The target is the glycine cleavage system H protein from Pseudomonadota.

Target sequence: MTTMYTNDHEWINIEDHEAATVGITHHAQDALGDVVFVDLPAVGSTFKKGDVAGVVESVKAAADLYMPVSGDVVEVNEALRADPSLANTDPLGNGWFFKVHVADMAEFEQLLDAPAYDLLVKNS

Starting minibinder sequence: SQEEAEEELKQALLASMKGAWRRFREDLAAAGGADEDEVWQRYRRRARRHIRRYRRLLAIIRQ

Co-folded model of the target and the binder:
């Protein structure tokens, strides 16, 4: 399992032979505050890296959710739709957003690893 | 107090979001597999209206 990060505070991880899972970091959920609604992409949709794939709405703000890598959405977290607070209470686990079949692994490999992301958060 | 008013407003939003979700599930069941995208879009619009109303009222309270 390898987890990578974007500059927009999304995480993406790949377990062996599985679709990649995408969510938001602890930093992102803390900055957003209480999440009350998520607008997840449609299963079967195709996106390019950097496209807006969804929206997270909190009591404070709306934030776009950007595709970390190009690919096809194969699953969305229905539990998160029903209970958006999972994004706050378990952002790295049960608060995942959607799963993507990665079209280009080079894009995944170019993302921030954990030390690089920690440095980004430290400097912000 | 302002803090009490803000908390009441937040609880009203959360109740409205729960109501919107329940309506969505009822509408989806009634559709029986038809028009699921339109059912989703109705829910999405309703949910976002509640959130926008909440933010407007919060801004008024904080003036």
């Amino acid at each position: 399992m390898t987890t990578m990060y974007t500059n927009d505070h999304e995480w993406i991880n790949i377990e062996d032979h599985e679709a990649a899972t995408v969510g938001i970091t602890h930093h992102a959920q803390d900055a957003l505050g209480d999440v009350v609604f998520v607008d997840l992409p449609a299963v079967g949709s195709t996106f390019k890296k950097g496209d807006v794939a969804g929206v997270v709405e909190s009591v404070k703000a709306a934030a776009d959710l950007y595709m970390p890598v190009s690919g096809d959405v194969v699953e969305v977290n229905e539990a998160l739709r029903a209970d958006p607070s999972l994004a706050n209470t378990d952002p790295l686990g049960n608060g995942w957003f959607f799963k993507v079949h990665v079209a280009d692994m080079a894009e995944f490999e170019q993302l921030l690893d954990a030390p690089a992301y920690d440095l980004l958060v430290k400097n912000s | 107090s302002q803090e009490e008013a803000e908390e009441e407003l937040k609880q009203a939003l959360l109740a409205s979001m729960k109501g919107a979700w329940r309506r969505f599930r009822e509408d989806l069941a009634a559709a029986g597999g038809a028009d699921e995208d339109e059912v989703w879009q109705r829910y999405r619009r309703r949910a976002r209206r509640h959130i926008r109303r909440y933010r407007r009222l919060l801004a008024i309270i904080r003036q």

Every structure and every effect on binding described here is a computer prediction, not a measurement.

## Design 1: L57Q

L57Q puts a polar glutamine in place of a leucine on the binder's second helix that has no lasting contact with the target. The predicted effect is neutral. Glutamine also stays clear of the target, which probably explains why its polarity matters so little. The starting sequence remains the working design, the best so far and the one to which the next change is applied.

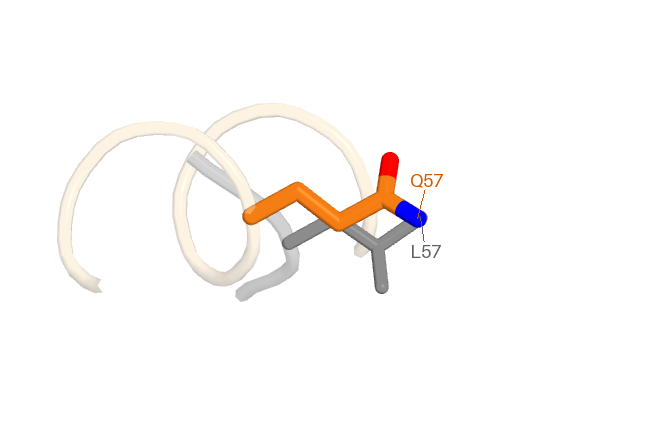
L57Q, with no target residue near enough to draw; close-ups show the old side chain in gray, the new one in orange and target residues in blue. In every panel, a dashed line is a polar contact in that particular model; the description keeps to bonds found in a majority of the models.

## Design 2: F24Y

F24Y adds a hydroxyl to a ring on the first helix that does not steadily touch the target. The modelled interface improves. Y24 makes no stable contact either, although binder K10 now rests against its salt-bridge partner, target D34. The contacts offer no clear explanation for the gain. F24Y enters the working design.

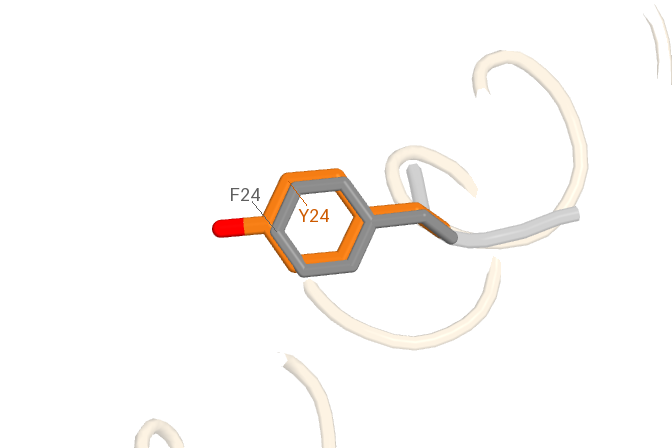
F24Y, with no target residue close enough to be shown.

## Design 3: K10N and R55Q

K10N replaces the lysine paired with target D34. R55Q replaces a second-helix arginine that forms a salt bridge with target E57, hydrogen-bonds to the backbone of S58 and A61, and lies against A61. The predicted effect is strongly negative, and the binder can no longer be placed reliably on the target. Shorter, neutral amides cannot form salt bridges with these acidic residues, a likely cause, though the damage cannot be divided between the changes. Neither is kept.

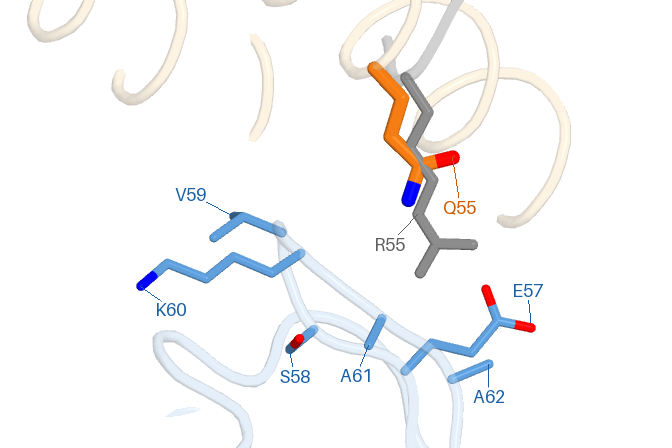
R55Q beside target E57, S58, V59, K60, A61 and A62.

## Design 4: R48N

Binder R48, on the second helix, also forms a salt bridge with target E57. With R48N, the modelled interface deteriorates. Asparagine only grazes target F37 and E57, and it seems to lack both the reach and the charge to hold this part of the surface. The working design keeps its arginine.

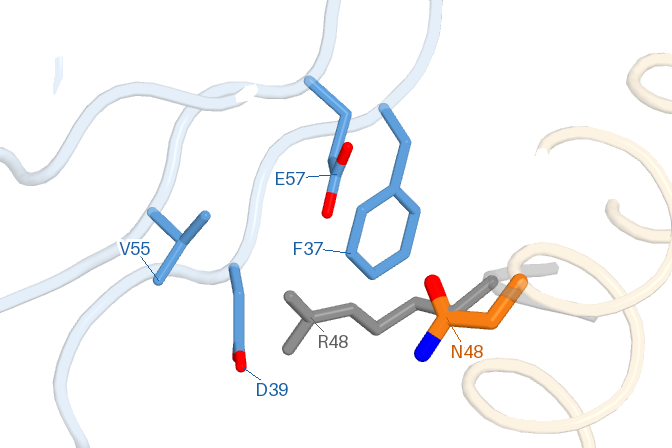
R48N with target F37, D39, V55 and E57.

## Design 5: L13M, W21Q and W40Y

On the first helix, L13M replaces a leucine that just brushes target V36 and V59, and W21Q replaces a tryptophan lying against target R81 and A82. On the second, W40Y replaces a tryptophan that touches target F37 and R81. The modelled interface improves greatly.

M13 settles against target V36, Q21 meets target A82 and P84, and Y40 hydrogen-bonds to target D39 while staying against R81. Binder Y24 now engages too, hydrogen-bonding to target E78 and leaning on R81 and A82, while binder K10 loses its packing against target D34. Flexible methionine may reach the valine more easily, and smaller side chains at 21 and 40 may let Y24 approach. No single change can take the credit, and all three join the working design.

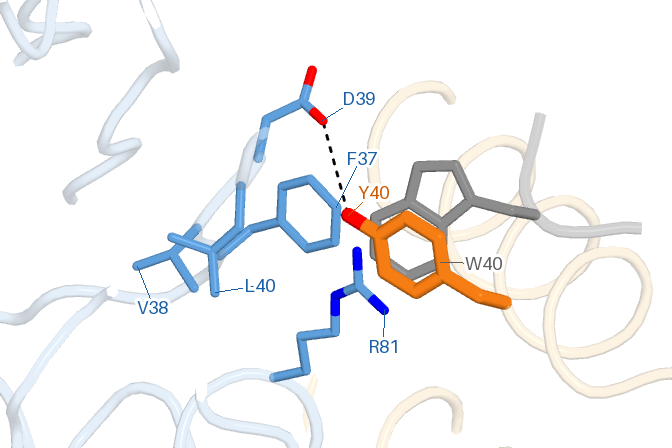
W40Y among target F37, V38, D39, L40 and R81.

## Design 6: Y43K

Y43K replaces a second-helix tyrosine whose ring lies against target F37 and which hydrogen-bonds to the backbone of target R81. The predicted effect is strongly negative. No dependable binding position emerges. Lysine offers no flat ring to the phenylalanine, and its charge may sit poorly near the target's arginine. Y43 stays.

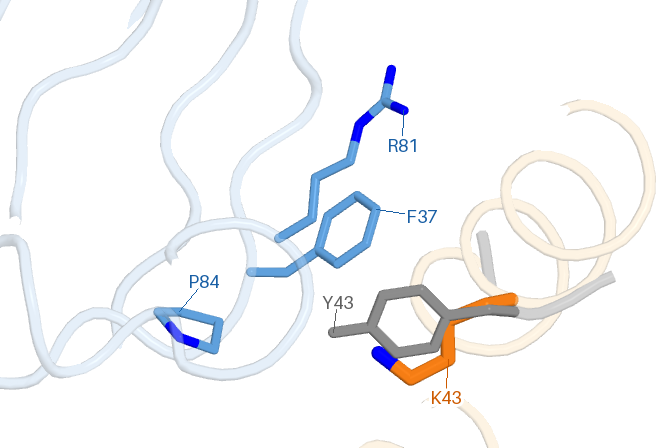
Y43K, overlaid on the working design's pose, with target F37, R81 and P84.

## Design 7: Y24D

Binder Y24 now hydrogen-bonds to target E78 and rests against R81 and A82. When Y24D turns it into aspartate, the modelled interface deteriorates sharply, leaving the binder's placement uncertain. Aspartate is probably too short to cover the same surface, and it brings a negative charge toward the target's glutamate. The change is dropped.

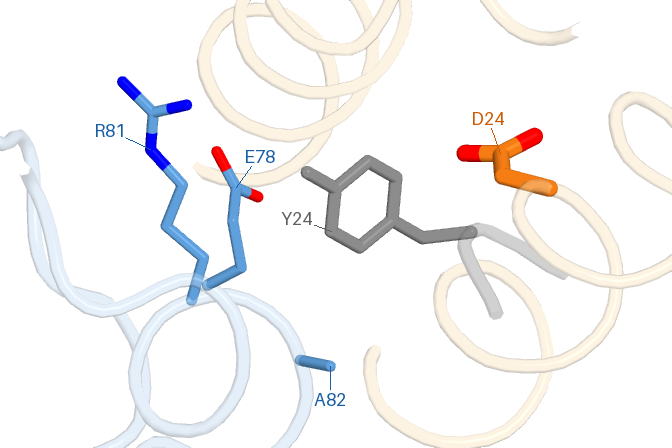
Y24D, overlaid on the working design's pose, with target E78, R81 and A82.

## Design 8: R25K, Y43H and A47G

R25K alters a first-helix arginine that touches target A82 and hydrogen-bonds to its backbone. Y43H and A47G alter second-helix residues that both lie against target F37, with Y43 also bonding to the backbone of target R81. Together their predicted effect is strongly negative.

K25 still touches target A82 but loses the hydrogen bond, H43 only skims target F37 and R81, and G47 has no lasting contact. Thinner packing around F37 is a plausible cause, and glycine may also loosen the helix, but the contributions are not separated. None is carried forward.

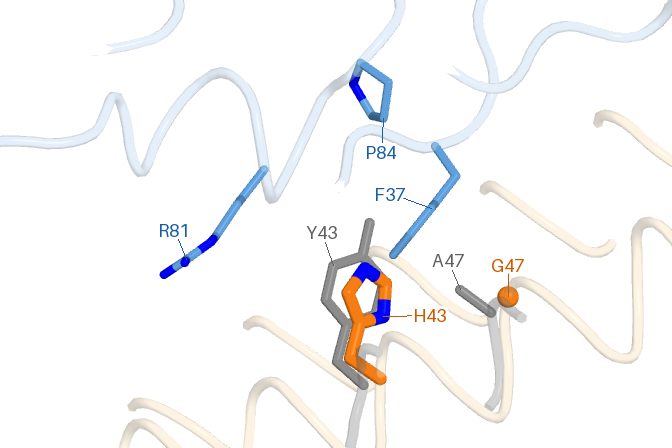
Y43H and A47G near target F37, R81 and P84.

## Design 9: R25I

R25I exchanges the arginine that touches and hydrogen-bonds to target A82 for a branched hydrophobic residue. The modelled interface is about as good as before. Isoleucine keeps the packing without the hydrogen bond, and binder I51 slips off target F37. That hydrogen bond therefore appears dispensable, which points suspicion in design 8 toward positions 43 and 47. The working design retains R25.

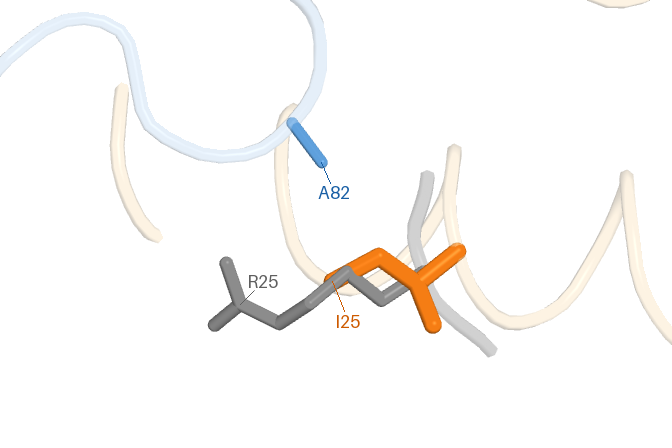
R25I next to target A82.

## Design 10: H50Y

H50Y enlarges a second-helix ring that has no regular contact with the target. Its predicted effect is negligible. Tyrosine finds no partner either, and although binder K10 and M13 both pick up target V59, this brings no overall gain. Position 50 seems to lie outside the binding face, and histidine stays.

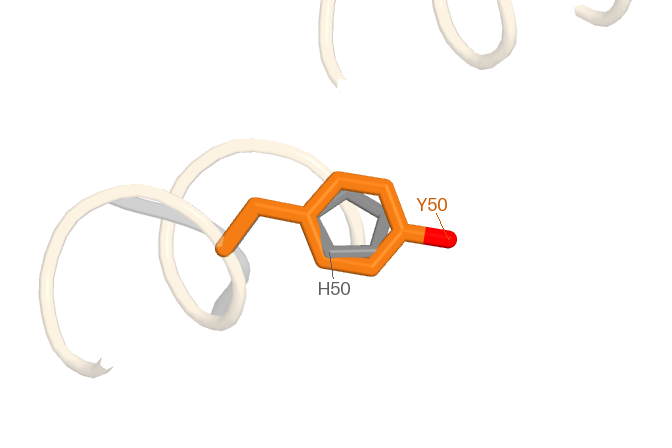
H50Y, with no target residue within drawing range.

## Design 11: M13A

M13A trims the methionine resting on target V36 down to a methyl group. The modelled interface deteriorates severely. Alanine no longer keeps contact with the target. Since alanine suits helices well, lost hydrophobic packing is a likelier cause than a damaged helix. M13 is retained.

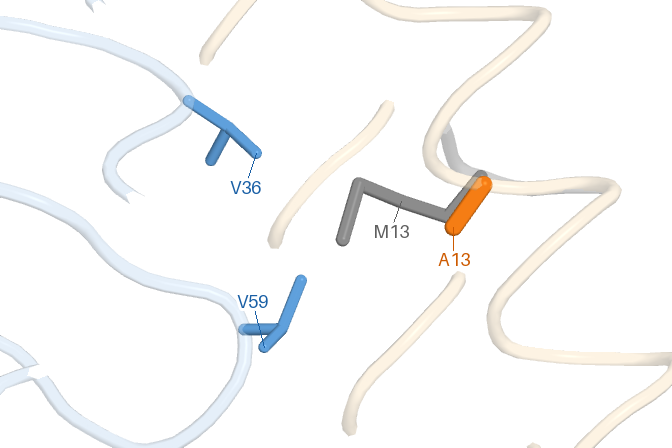
M13A facing target V36 and V59.

## Design 12: Y24W, R25Q and Y40F

Y24W replaces the tyrosine that meets target E78, R81 and A82, and R25Q replaces the arginine on target A82. Y40F removes the hydroxyl from the tyrosine that bonds to target D39 and lies against R81. The predicted effect is negative, and by a wide margin.

W24 and F40 both touch target R81, but the hydrogen bonds to E78 and D39 vanish, and Q25 falls out of contact. Binder M13 and M17 also leave target V36 and binder Q21 leaves target A82, although binder R48 gains target F37. Such widespread losses suggest that the first helix has shifted, perhaps because of the bulkier ring at 24, but no change is isolated. All three are discarded.

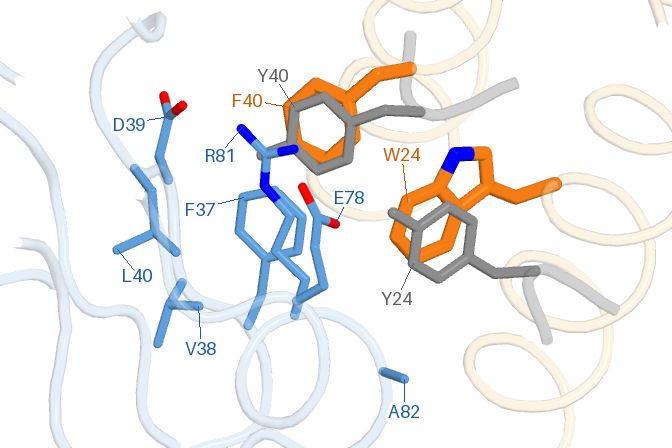
Y40F and Y24W with target residues including F37, D39, E78, R81 and A82.

## Design 13: Y40W and R48Y

Y40W returns tryptophan to the position where tyrosine bonds to target D39 and touches R81. R48Y replaces the arginine paired with target E57. The predicted effect is positive.

W40 lies against target F37 and R81, while Y48 spreads across target F37, D39 and E57 and supplies its own hydrogen bond to D39. Binder K10 and M13 gain target V59, and binder M17 gains target F37. Fuller burial of that phenylalanine, with the aspartate still partnered, may outweigh the lost salt bridge. Both changes enter the working design, their separate worth unknown.

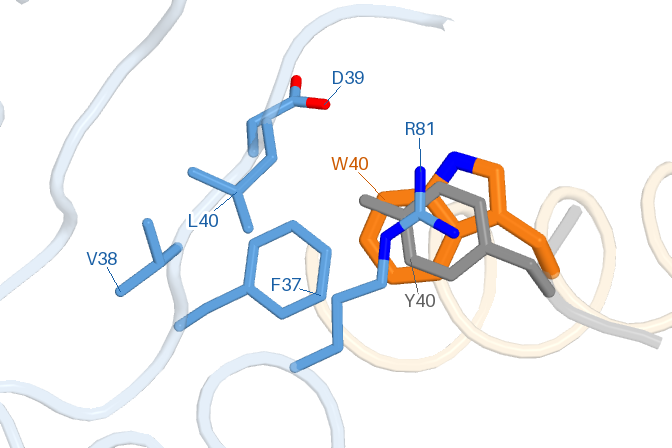
Y40W among target F37, V38, D39, L40 and R81.

## Design 14: K10F, M13F and Y48Q

K10F and M13F put rings where lysine touches target V59 and methionine touches target V36 and V59. Y48Q removes the ring spanning target F37, D39 and E57. Here the modelled interface deteriorates greatly.

F10 keeps target V59 and F13 keeps only V36. Q48 makes just glancing contact with target F37 and D39, and binder M17 loses F37. The loss of tyrosine's broad packing and hydrogen bond is a reasonable explanation, though either phenylalanine could contribute. The working design is left as it is.

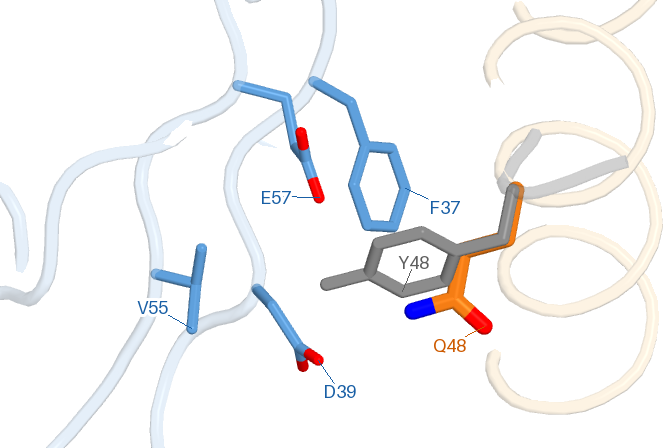
Y48Q with target F37, D39, V55 and E57.

## Design 15: E8R, E36R and I60E

E8R on the first helix and E36R on the second reverse charges, while I60E adds a charge near the binder's end. None of the old residues steadily touches the target. The predicted effect is neutral. Binder R36 brushes target E78, and R8 and E60 stay clear. Elsewhere, binder W40 gains target D39 and binder M13 loses target V59. The changed sites probably face mostly solvent, where either charge is tolerated. The changes are not adopted.

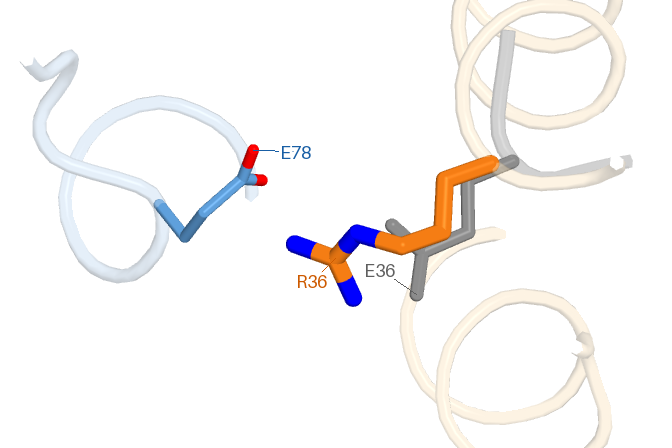
Binder change E36R near target E78.

## Design 16: R44L and Y48H

R44L replaces a second-helix arginine that lies along target F37 and D39 and forms a salt bridge with the latter. Y48H shrinks the ring that covers target F37, D39 and E57. The modelled interface deteriorates. Both new side chains touch only target F37, so D39 loses its salt bridge to position 44 and its hydrogen bond to position 48. Covering the phenylalanine is apparently not enough when its acidic neighbors go unattended. Neither change is kept.

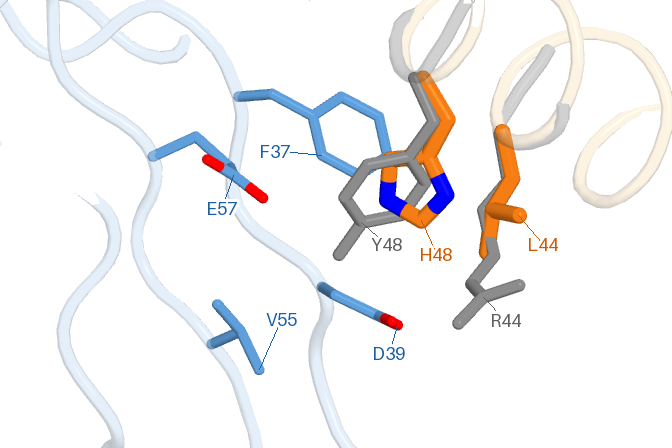
Y48H and R44L beside target F37, D39, V55 and E57.

## Design 17: M13F and R53E

M13F replaces the methionine against target V36 and V59, and R53E reverses a second-helix charge with no steady target partner. Overall, the modelled interface holds level. F13 touches both valines and E53 stays free, while binder M17 loses target F37 and binder I51 loses target V36. Position 13 seems to accept another large hydrophobic residue, which suggests that M13F alone does not account for design 14. The working design keeps M13 and R53.

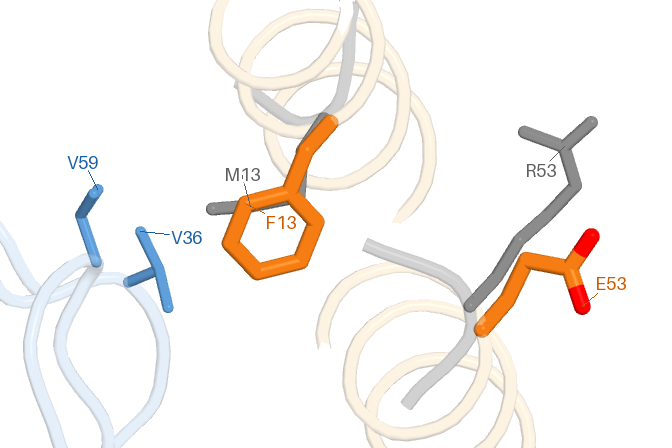
M13F and R53E, with target V36 and V59.

## Design 18: Y43D

Y43D puts a short acid in place of the tyrosine that rests on target F37 and bonds to the backbone of R81. The predicted effect is negative. Aspartate hardly reaches target F37; binder M17 also loses that residue and binder I51 loses target V36, though binder L14 gains target V59. As with lysine at this site, the missing ring and hydroxyl are the likely problem. Tyrosine is retained.

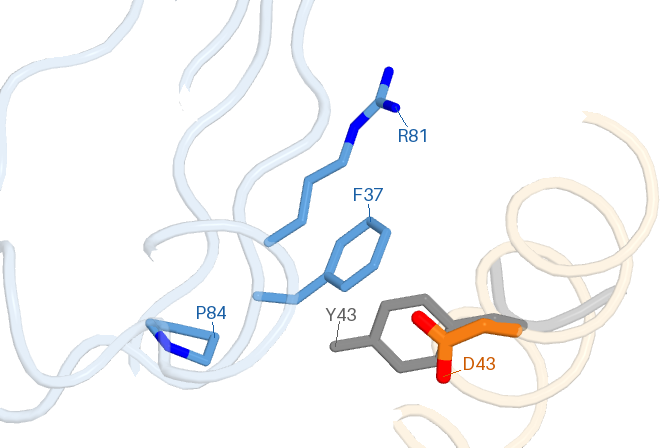
Y43D near target F37, R81 and P84.

## Design 19: A47M

A47M lengthens the small side chain that sits against target F37. The modelled interface deteriorates. M47 still touches that ring, but binder M17 no longer does, so the added bulk may crowd a space that alanine already fills. The change is set aside.

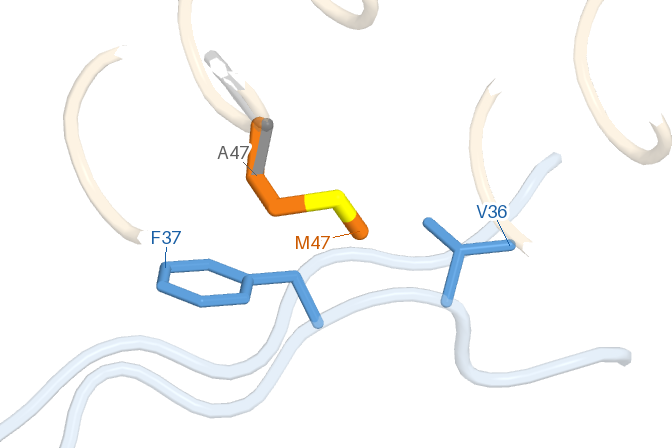
A47M against target V36 and F37.

## What the predictions favor

The best design overall is design 13, which carries L13M, W21Q, F24Y and R48Y, with position 40 back at its original tryptophan. Its interface is modelled with confidence and is greatly improved over the start.

Final sequence: SQEEAEEELKQAMLASMKGAQRRYREDLAAAGGADEDEVWQRYRRRAYRHIRRYRRLLAIIRQ

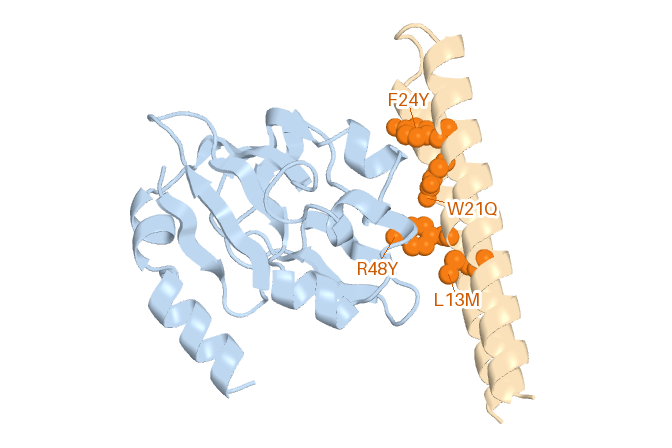
The final complex, with the target in pale blue, the binder in pale orange and side chains that differ from the start as orange spheres.

The predictions favor a binder that surrounds target F37 with closely fitted side chains: aromatic rings at 40, 43 and 48, methionine at 17, the long stem of R44 and a small alanine at 47. Next to this cluster, target V36 and V59 suit a large hydrophobic residue at binder position 13, either methionine or phenylalanine, with binder I51 also covering V36.

Around that core, the predictions favor polar partners for the target's acids: binder R44 and Y48 for D39, binder R55 for E57 and the adjoining loop backbone, and binder Y24 for E78. Tyrosine appears especially useful at 24, 43 and 48, where it packs and hydrogen-bonds at once. Binder Q21 and K10 touch target P84 and V59, respectively, but neither is tested alone.

Changes at binder positions 8, 36, 50, 53, 57 and 60 have little predicted effect, as does isoleucine at 25. What the predictions disfavor is replacing the interface tyrosines with short polar residues, putting a charge at 24 or 43, shrinking 13, enlarging 47, or stripping the target's acidic residues of their partners without supplying new contacts.